Designing a helical minibinder against a RidA family protein

How can a small helical protein grip a surface that is partly oily and partly charged? The target, a RidA family protein, offers loops rich in valine and proline beside a helix carrying leucine, arginine and glutamate. A binder has to cover the nonpolar groups without leaving charges or backbone polar groups buried and unpaired. Every structure and every verdict on binding here is computed, not measured.

The target sequence: MTTQRLTRVPAPVVPGISDSVIDTATGLVYVSGVYVPVPEDFARSTELTFRALEEALVRAGTDLSHLVRVNVYVKHLDEEKLQTYRRVRDSIISAEHMPASTLVGVHSLYNHATIEIDAIAVL

The starting design, of 76 residues: SELEELREYVKELFGEAGILYAEDQEAKAKAAKSEEEKEKIKEELVENLLNMKGGGPGAPPEVVERVKKYVDLALN

Modelled complex:
Amino acid sequence: MTTQRLTRVPAPVVPGISDSVIDTATGLVYVSGVYVPVPEDFARSTELTFRALEEALVRAGTDLSHLVRVNVYVKHLDEEKLQTYRRVRDSIISAEHMPASTLVGVHSLYNHATIEIDAIAVL
Amino acid sequence: SELEELREYVKELFGEAGILYAEDQEAKAKAAKSEEEKEKIKEELVENLLNMKGGGPGAPPEVVERVKKYVDLALN
Repeated sequence: MTTQRLTRVPAPVVPGISDSVIDTATGLVYVSGVYVPVPEDFARSTELTFRALEEALVRAGTDLSHLVRVNVYVKHLDEEKLQTYRRVRDSIISAEHMPASTLVGVHSLYNHATIEIDAIAVL
Repeated sequence: SELEELREYVKELFGEAGILYAEDQEAKAKAAKSEEEKEKIKEELVENLLNMKGGGPGAPPEVVERVKKYVDLALN
């Protein structure tokens, strides 16, 4: 009788996190932070990180047009990185689908990452 | 082919983003000035793919072996 409230999309390699978690009562999808480390090219790392985010959303059954919120973490954030992030974001996410956003600078990210993004989306 | 099969395996585990990243590293390896530099690129690619989802070196041995094989075939 009881419907499972949470659906956990498993991370394929590591047992310590889910790829995403879906709250089936609300249709909200909580996506673990994604990154693709290209430390020598911040624009490319941002682009591939958004591709990784899109793929995580698709695995959960949604897409970039259903983003509610993103949190963006940038290693050693400065004005150049901020403007680069914005250009890449605008090339990928249309204005009518722009999510709520927090962007912060951090001291370090794991595995040579210069940008990491987590998200909340809706089915 | 074996490379095509391993590519699909890597794509299933790490997504198209992982494949695109690997293709970037292939281009870097082709431009490498020495076999030592090329080998460092291969080692970094294996490490980064295995750690893209957190967790560090805890990947099952079968996954590690197949990723290493993929990288060796794709970047040579």

At the start, the binder's first helix rests L13 and F14 on the target's P12 and V13. Its second helix lays A17, L20 and Y21 across the target's helix and a neighboring loop, while D24 and K28 form salt bridges to the target's R44 and E40. Its third helix contributes N48, N51 and K53. Mutations always refer to the binder.

Round 1 tries A17L+E44R+E47L, and the binder is predicted to be looser than the starting design. A17 packs against the target's R51 and A52, whereas E44 and E47, in the third helix, only graze its H112 and N111. The variant has no reliable pose. Leucine may crowd the space that alanine fills, but the three mutations cannot be judged separately.

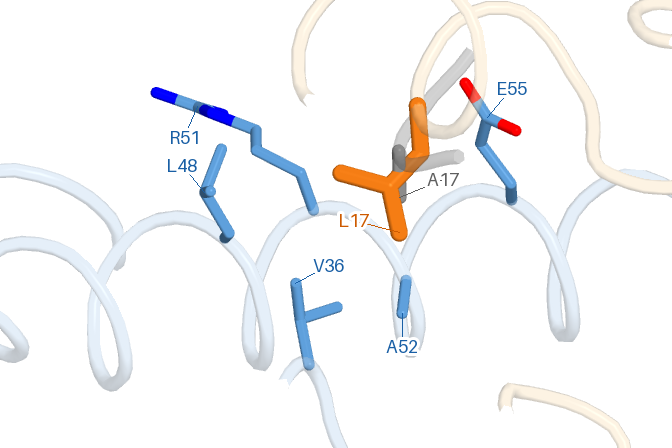
A17L beside the target's R51, A52 and E55, with the old side chain in gray, the new one in orange and target residues in blue. These views use one predicted model apiece and draw its polar contacts as dashes; only those that persist from model to model count as bonds in the text.

Round 2, E16D, keeps predicted affinity at baseline. The backbone at this second-helix position hydrogen-bonds to the target's E55 with either residue. Shortening the side chain also leaves a negative charge near that glutamate, so the chemistry hardly changes.

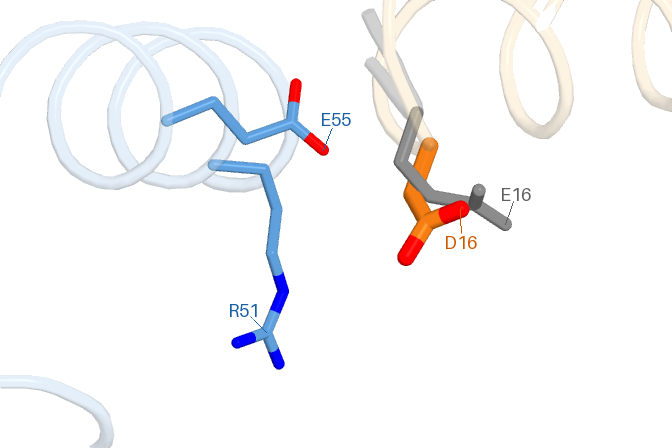
E16D with the target's R51 and E55.

In round 3, E47R ties with the best design so far on predicted affinity. Glutamate brushes the target's N111, arginine brushes H112 instead, and the binder's L13 loses its packing on P12. Reversing a charge at this fringe seems to matter little.

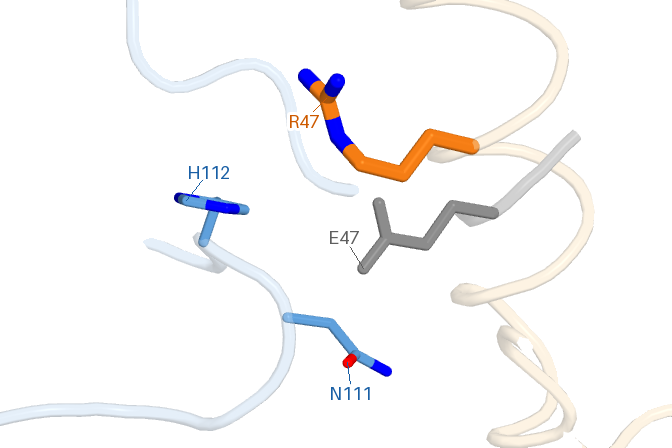
E47R with the target's N111 and H112.

Round 4, L20E+N48E+M52L, is expected to make the design bind worse. L20 packs on the target's L48 and R51, N48 on its P37, and M52 only skims its Y35 and V36. No pose can be assigned with confidence afterward. Putting carboxylates against nonpolar surface is a plausible cost, since they must shed water, though no single mutation is isolated.

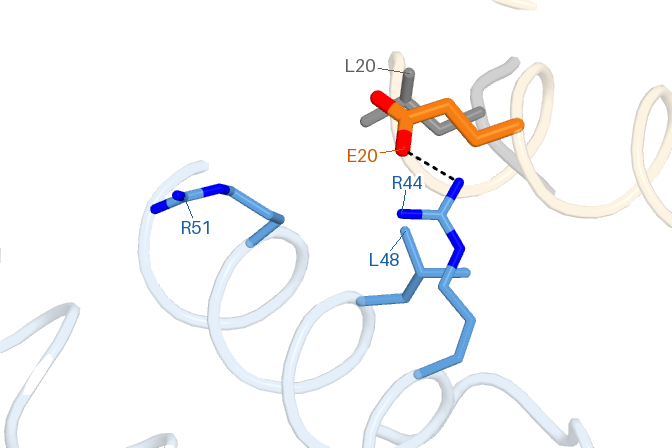
L20E with the target's R44, L48 and R51.

Round 5 tries K28Y+N51W+M52L, and the binder is likely to be looser. Tyrosine cannot keep the salt bridge from K28 to the target's E40, and tryptophan adds bulk where the backbone of N51 bonds to the target's Y35. The resulting pose is too uncertain to show which change matters.

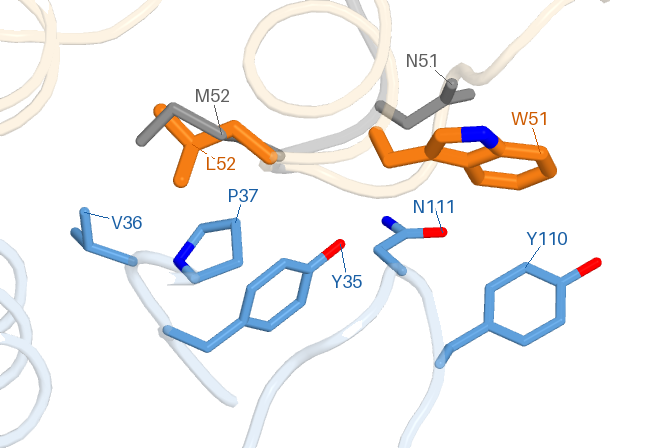
N51W and M52L with the target's Y35, V36, P37, Y110 and N111.

Round 6, N48F, lowers predicted affinity. Asparagine packs on the target's P37, and although aromatic rings often pair well with proline, this variant yields no trustworthy pose. A rigid, wholly nonpolar ring may fit this spot poorly.

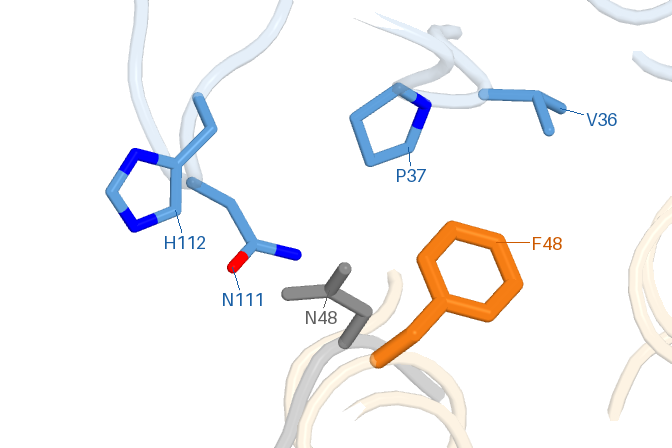
N48F with the target's V36, P37, N111 and H112.

In round 7, the E44T variant ties on computed affinity. The glancing contact with the target's H112 disappears, and threonine finds no lasting replacement. Position 44 appears to contribute little.

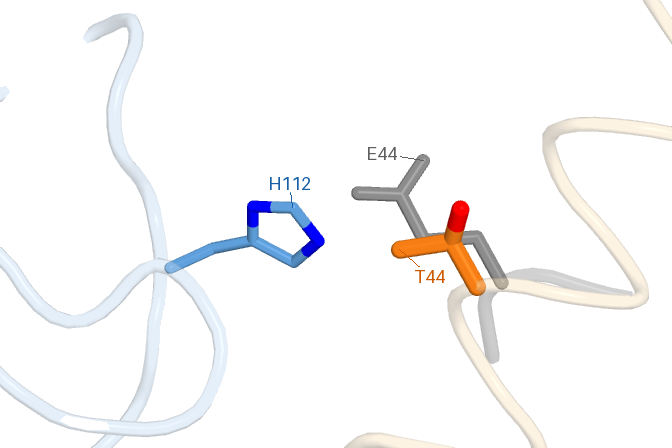
E44T with the target's H112.

Round 8, F14Q+G15L+K53M, is predicted to make the design bind worse. It removes the ring that covers the target's V13, enlarges a loop glycine near its E55, and gives up a salt bridge to its D19. Any of these could be responsible, and the model offers no dependable pose to decide among them.

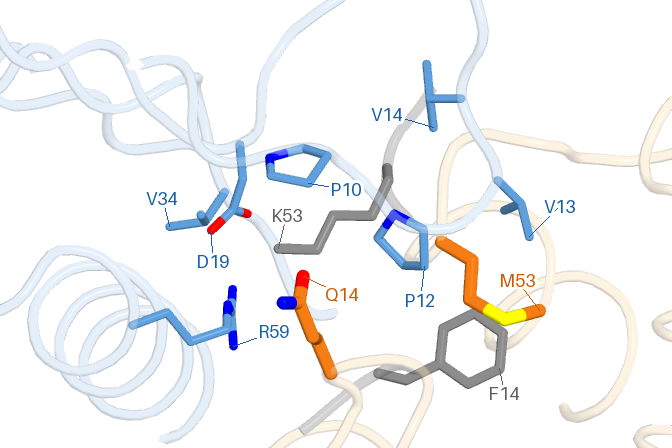
K53M and F14Q with the target's P12, V13, D19 and R59.

Round 9 tries K53Y, and the binder is predicted to be far tighter than the best design so far. Lysine packs on the target's P12 and pairs with D19, but it also sits near the like charge of R59. Tyrosine packs on the target's V13, and its backbone hydrogen-bonds to N111. The gain plausibly comes from covering valine with a ring and removing a repulsion.

The pose shifts too, so the explanation is not purely local. The binder's Y21 leaves the target's V36, packs on L48 and hydrogen-bonds to E40. The binder's L13 and F14 lose their packing, and its E44 approaches the target's similarly charged E40. K53Y is carried forward.

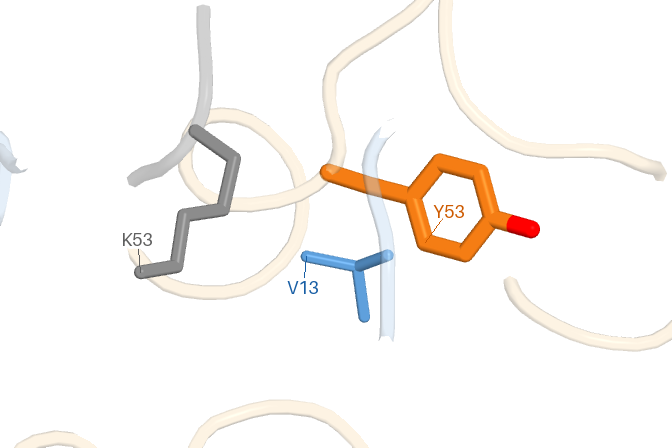
K53Y with the target's V13, the old binder laid onto the new pose.

Round 10, G18Y+Q25K+N48R, raises predicted affinity over the K53Y design. Positions 18 and 25, both in the second helix, previously make no steady contact. Now Y18 packs on the target's V36 and P37 and hydrogen-bonds to the backbone of Y35, while K25 forms a salt bridge with E40. R48 gives up asparagine's hydrogen bond to the target's E40, but stretches over P37, P39 and H112 and bonds through its backbone to N111. Arginine's long chain can cover nonpolar surface while its charged tip stays in water.

The pose moves again. The binder's F14 returns to the target's V13, and its L20 slips off R51. Its Y21 trades the target's E40 and L48 for V36 and the backbone of P37. The credit belongs to the set, and all three mutations join K53Y in the best design so far.

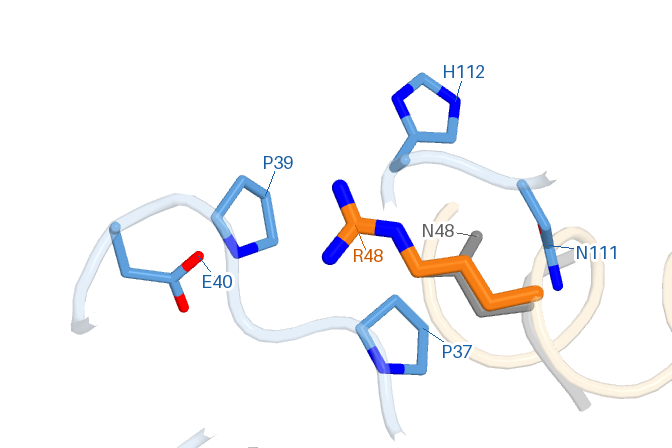
N48R with the target's P37, P39, E40, N111 and H112, the old binder laid onto the new pose.

In round 11, R48T+N51V+M52S loses on predicted affinity. T48 keeps the target's P37 and N111 but no longer reaches P39 or H112. V51 still packs on the target's Y110 and N111, without the hydrogen bonds that N51 makes to them. S52 exchanges methionine's packing on the target's V13 for a hydrogen bond to N111, and the binder's G54 gains a backbone bond to V13. The new bonds apparently fail to repay the combined losses.

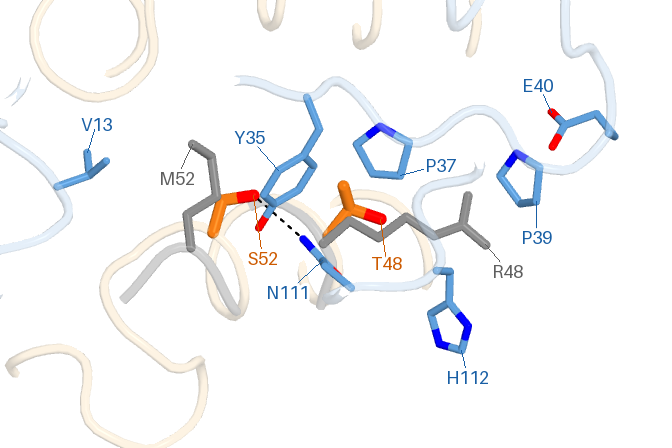
R48T and M52S with the target's V13, P37, P39, N111 and H112.

Round 12, Y21W, is expected to make the design bind worse. Tyrosine lies along the target's V36, P37 and V38 and hydrogen-bonds to the backbone of P37. Tryptophan packs on V36 and L48 but loses the rest, while the binder's M52 picks up the target's Y35. The loop seems to suit tyrosine's shape and polar tip better than a larger ring.

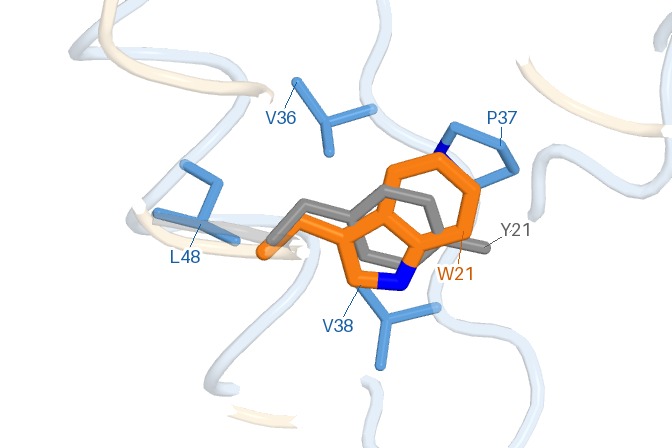
Y21W with the target's V36, P37, V38 and L48.

Round 13 tries A17S, and predicted binding is on par with the best design so far. Serine preserves the packing on the target's R51 and A52 and the backbone bond to E55, and adds a side-chain hydrogen bond to E55. That bond may only repay the cost of taking a hydroxyl out of water. Alanine stays.

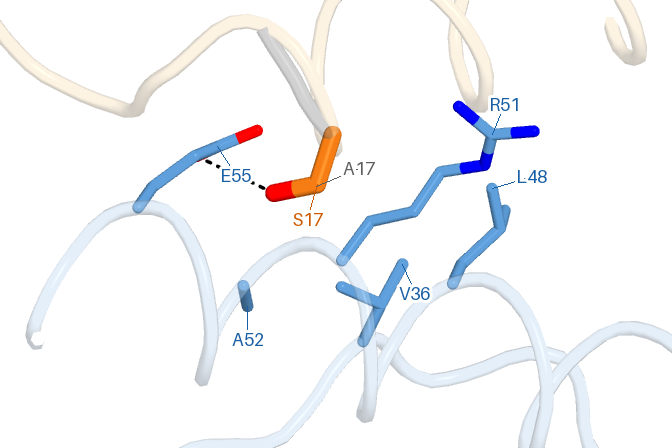
A17S with the target's R51, A52 and E55.

Round 14, F14L+A17R+Y18V, sharply lowers predicted affinity. Leucine replaces the ring on the target's V13, arginine puts bulk and positive charge beside its R51, and valine lacks the hydroxyl that reaches its Y35 backbone. No convincing pose emerges, so these remain joint suspects.

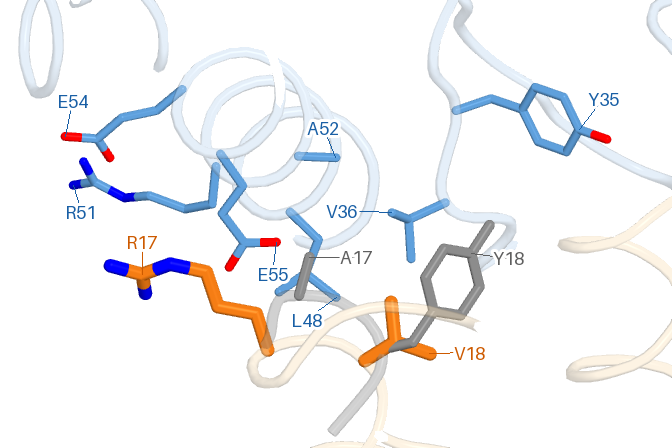
A17R and Y18V with the target's Y35, V36, R51, A52 and E55.

In round 15, L20I ties on modelled affinity. Isoleucine keeps the packing on the target's L48 and also touches R51. A similar aliphatic side chain seems to do the same job, and leucine is retained.

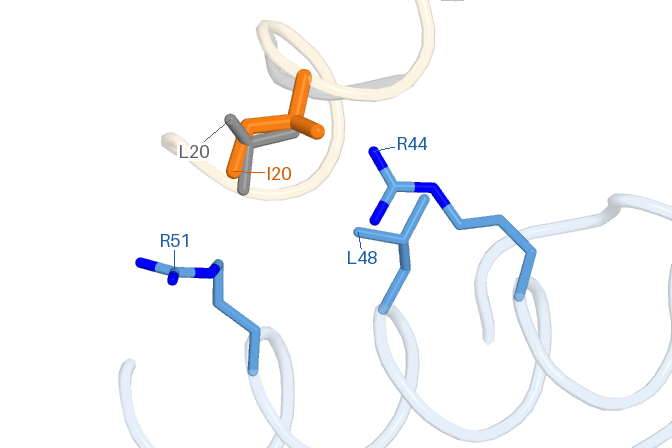
L20I with the target's R44, L48 and R51.

Round 16, G15D+R48Y+N51E, is predicted to make the design bind far worse. It brings an acid near the target's E55, swaps the flexible arginine over its P37 and P39 for a ring, and charges the amide position beside its Y110 and N111. The pose becomes unreliable, and the blame cannot be divided.

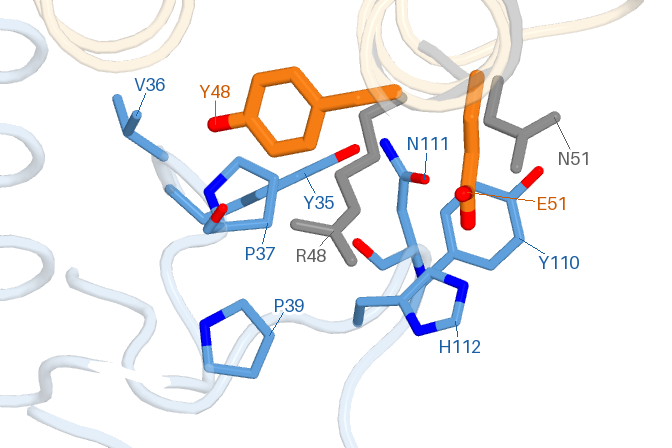
R48Y and N51E with the target's P37, P39, Y110, N111 and H112, the variant laid onto the earlier design's pose.

Round 17 tries G15H, and the binder is likely to be far looser. Histidine packs on the target's E55, which glycine hardly reaches, and the binder's M52 gains the target's Y35. However, the binder's E16 moves close to the like charge of E55, and its N51 loses the backbone bond to the target's Y110. These changes hardly explain so large a drop. The turn between the first two helices may need a backbone shape that glycine adopts most easily.

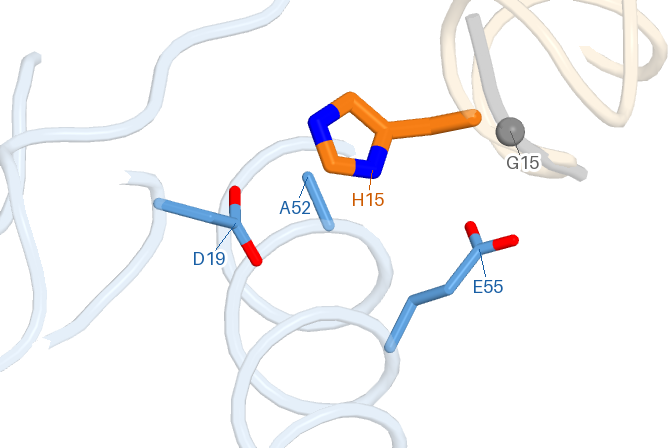
G15H with the target's D19, A52 and E55.

Round 18, L20Y, lowers predicted affinity. Tyrosine packs on the target's L48 and R51, just as isoleucine does, so that packing does not explain the loss. The binder's M52 gains the target's Y35, and its E16 draws near the target's E55. Perhaps the bulkier ring nudges the helix out of its preferred seat.

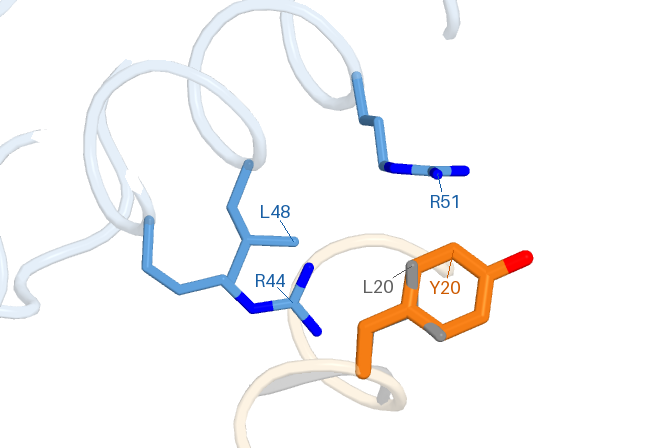
L20Y with the target's R44, L48 and R51.

In round 19, E16K ties on predicted affinity. The backbone bond to the target's E55 persists, lysine sits near the positive R51, and the binder's M52 again touches the target's Y35. Since glutamate, aspartate and lysine fare alike, position 16 seems to act mainly through its backbone.

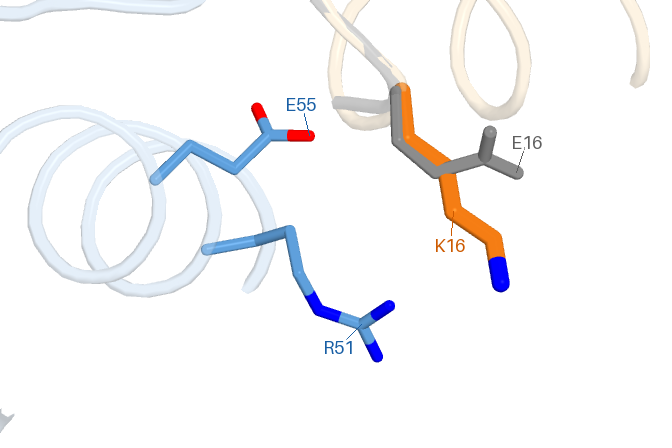
E16K with the target's R51 and E55.

The best design overall comes from round 10 and carries G18Y+Q25K+N48R+K53Y. It has a confidently modelled interface and is predicted to bind far better than the starting design.

Its sequence: SELEELREYVKELFGEAYILYAEDKEAKAKAAKSEEEKEKIKEELVERLLNMYGGGPGAPPEVVERVKKYVDLALN

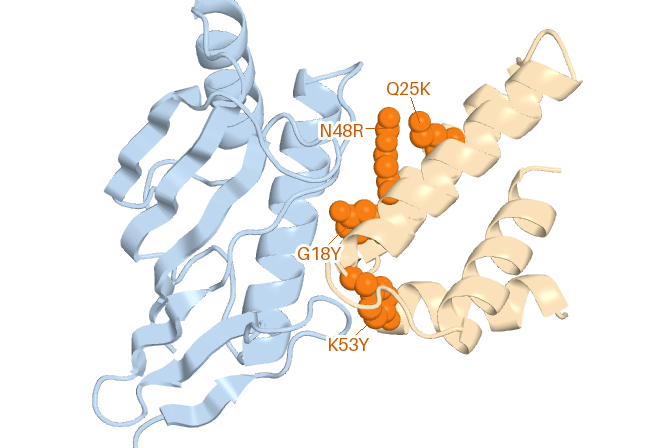
The final complex, with the target in pale blue, the binder in pale orange and the side chains that differ from the start as orange spheres.

What, then, does this target want? The predictions favor nonpolar cover for its V13, supplied by the binder's L13, F14, M52 and Y53, with K53Y the one mutation shown to help on its own. Along the target's loop from Y35 to P39, they favor tyrosines at binder positions 18 and 21, which both pack and hydrogen-bond to backbone, together with a long arginine at 48. The binder's N51 supplies hydrogen bonds to the target's Y110 and N111.

Against the target's helix, the predictions favor alanine or serine at binder position 17 and leucine or isoleucine at 20. The binder's D24 complements the target's R44, and its K25 and K28 complement E40, although none of these pairs is tested alone. Binder position 16 tolerates either charge, and 44 and 47 look permissive in the starting design.

The predictions argue against replacing the binder's G15, and against tyrosine at 20, tryptophan at 21 or phenylalanine at 48. Large residues at 17 and acids at 20, 48 or 51 are also suspect, but only from combined mutations. An added contact does not by itself mean better predicted binding.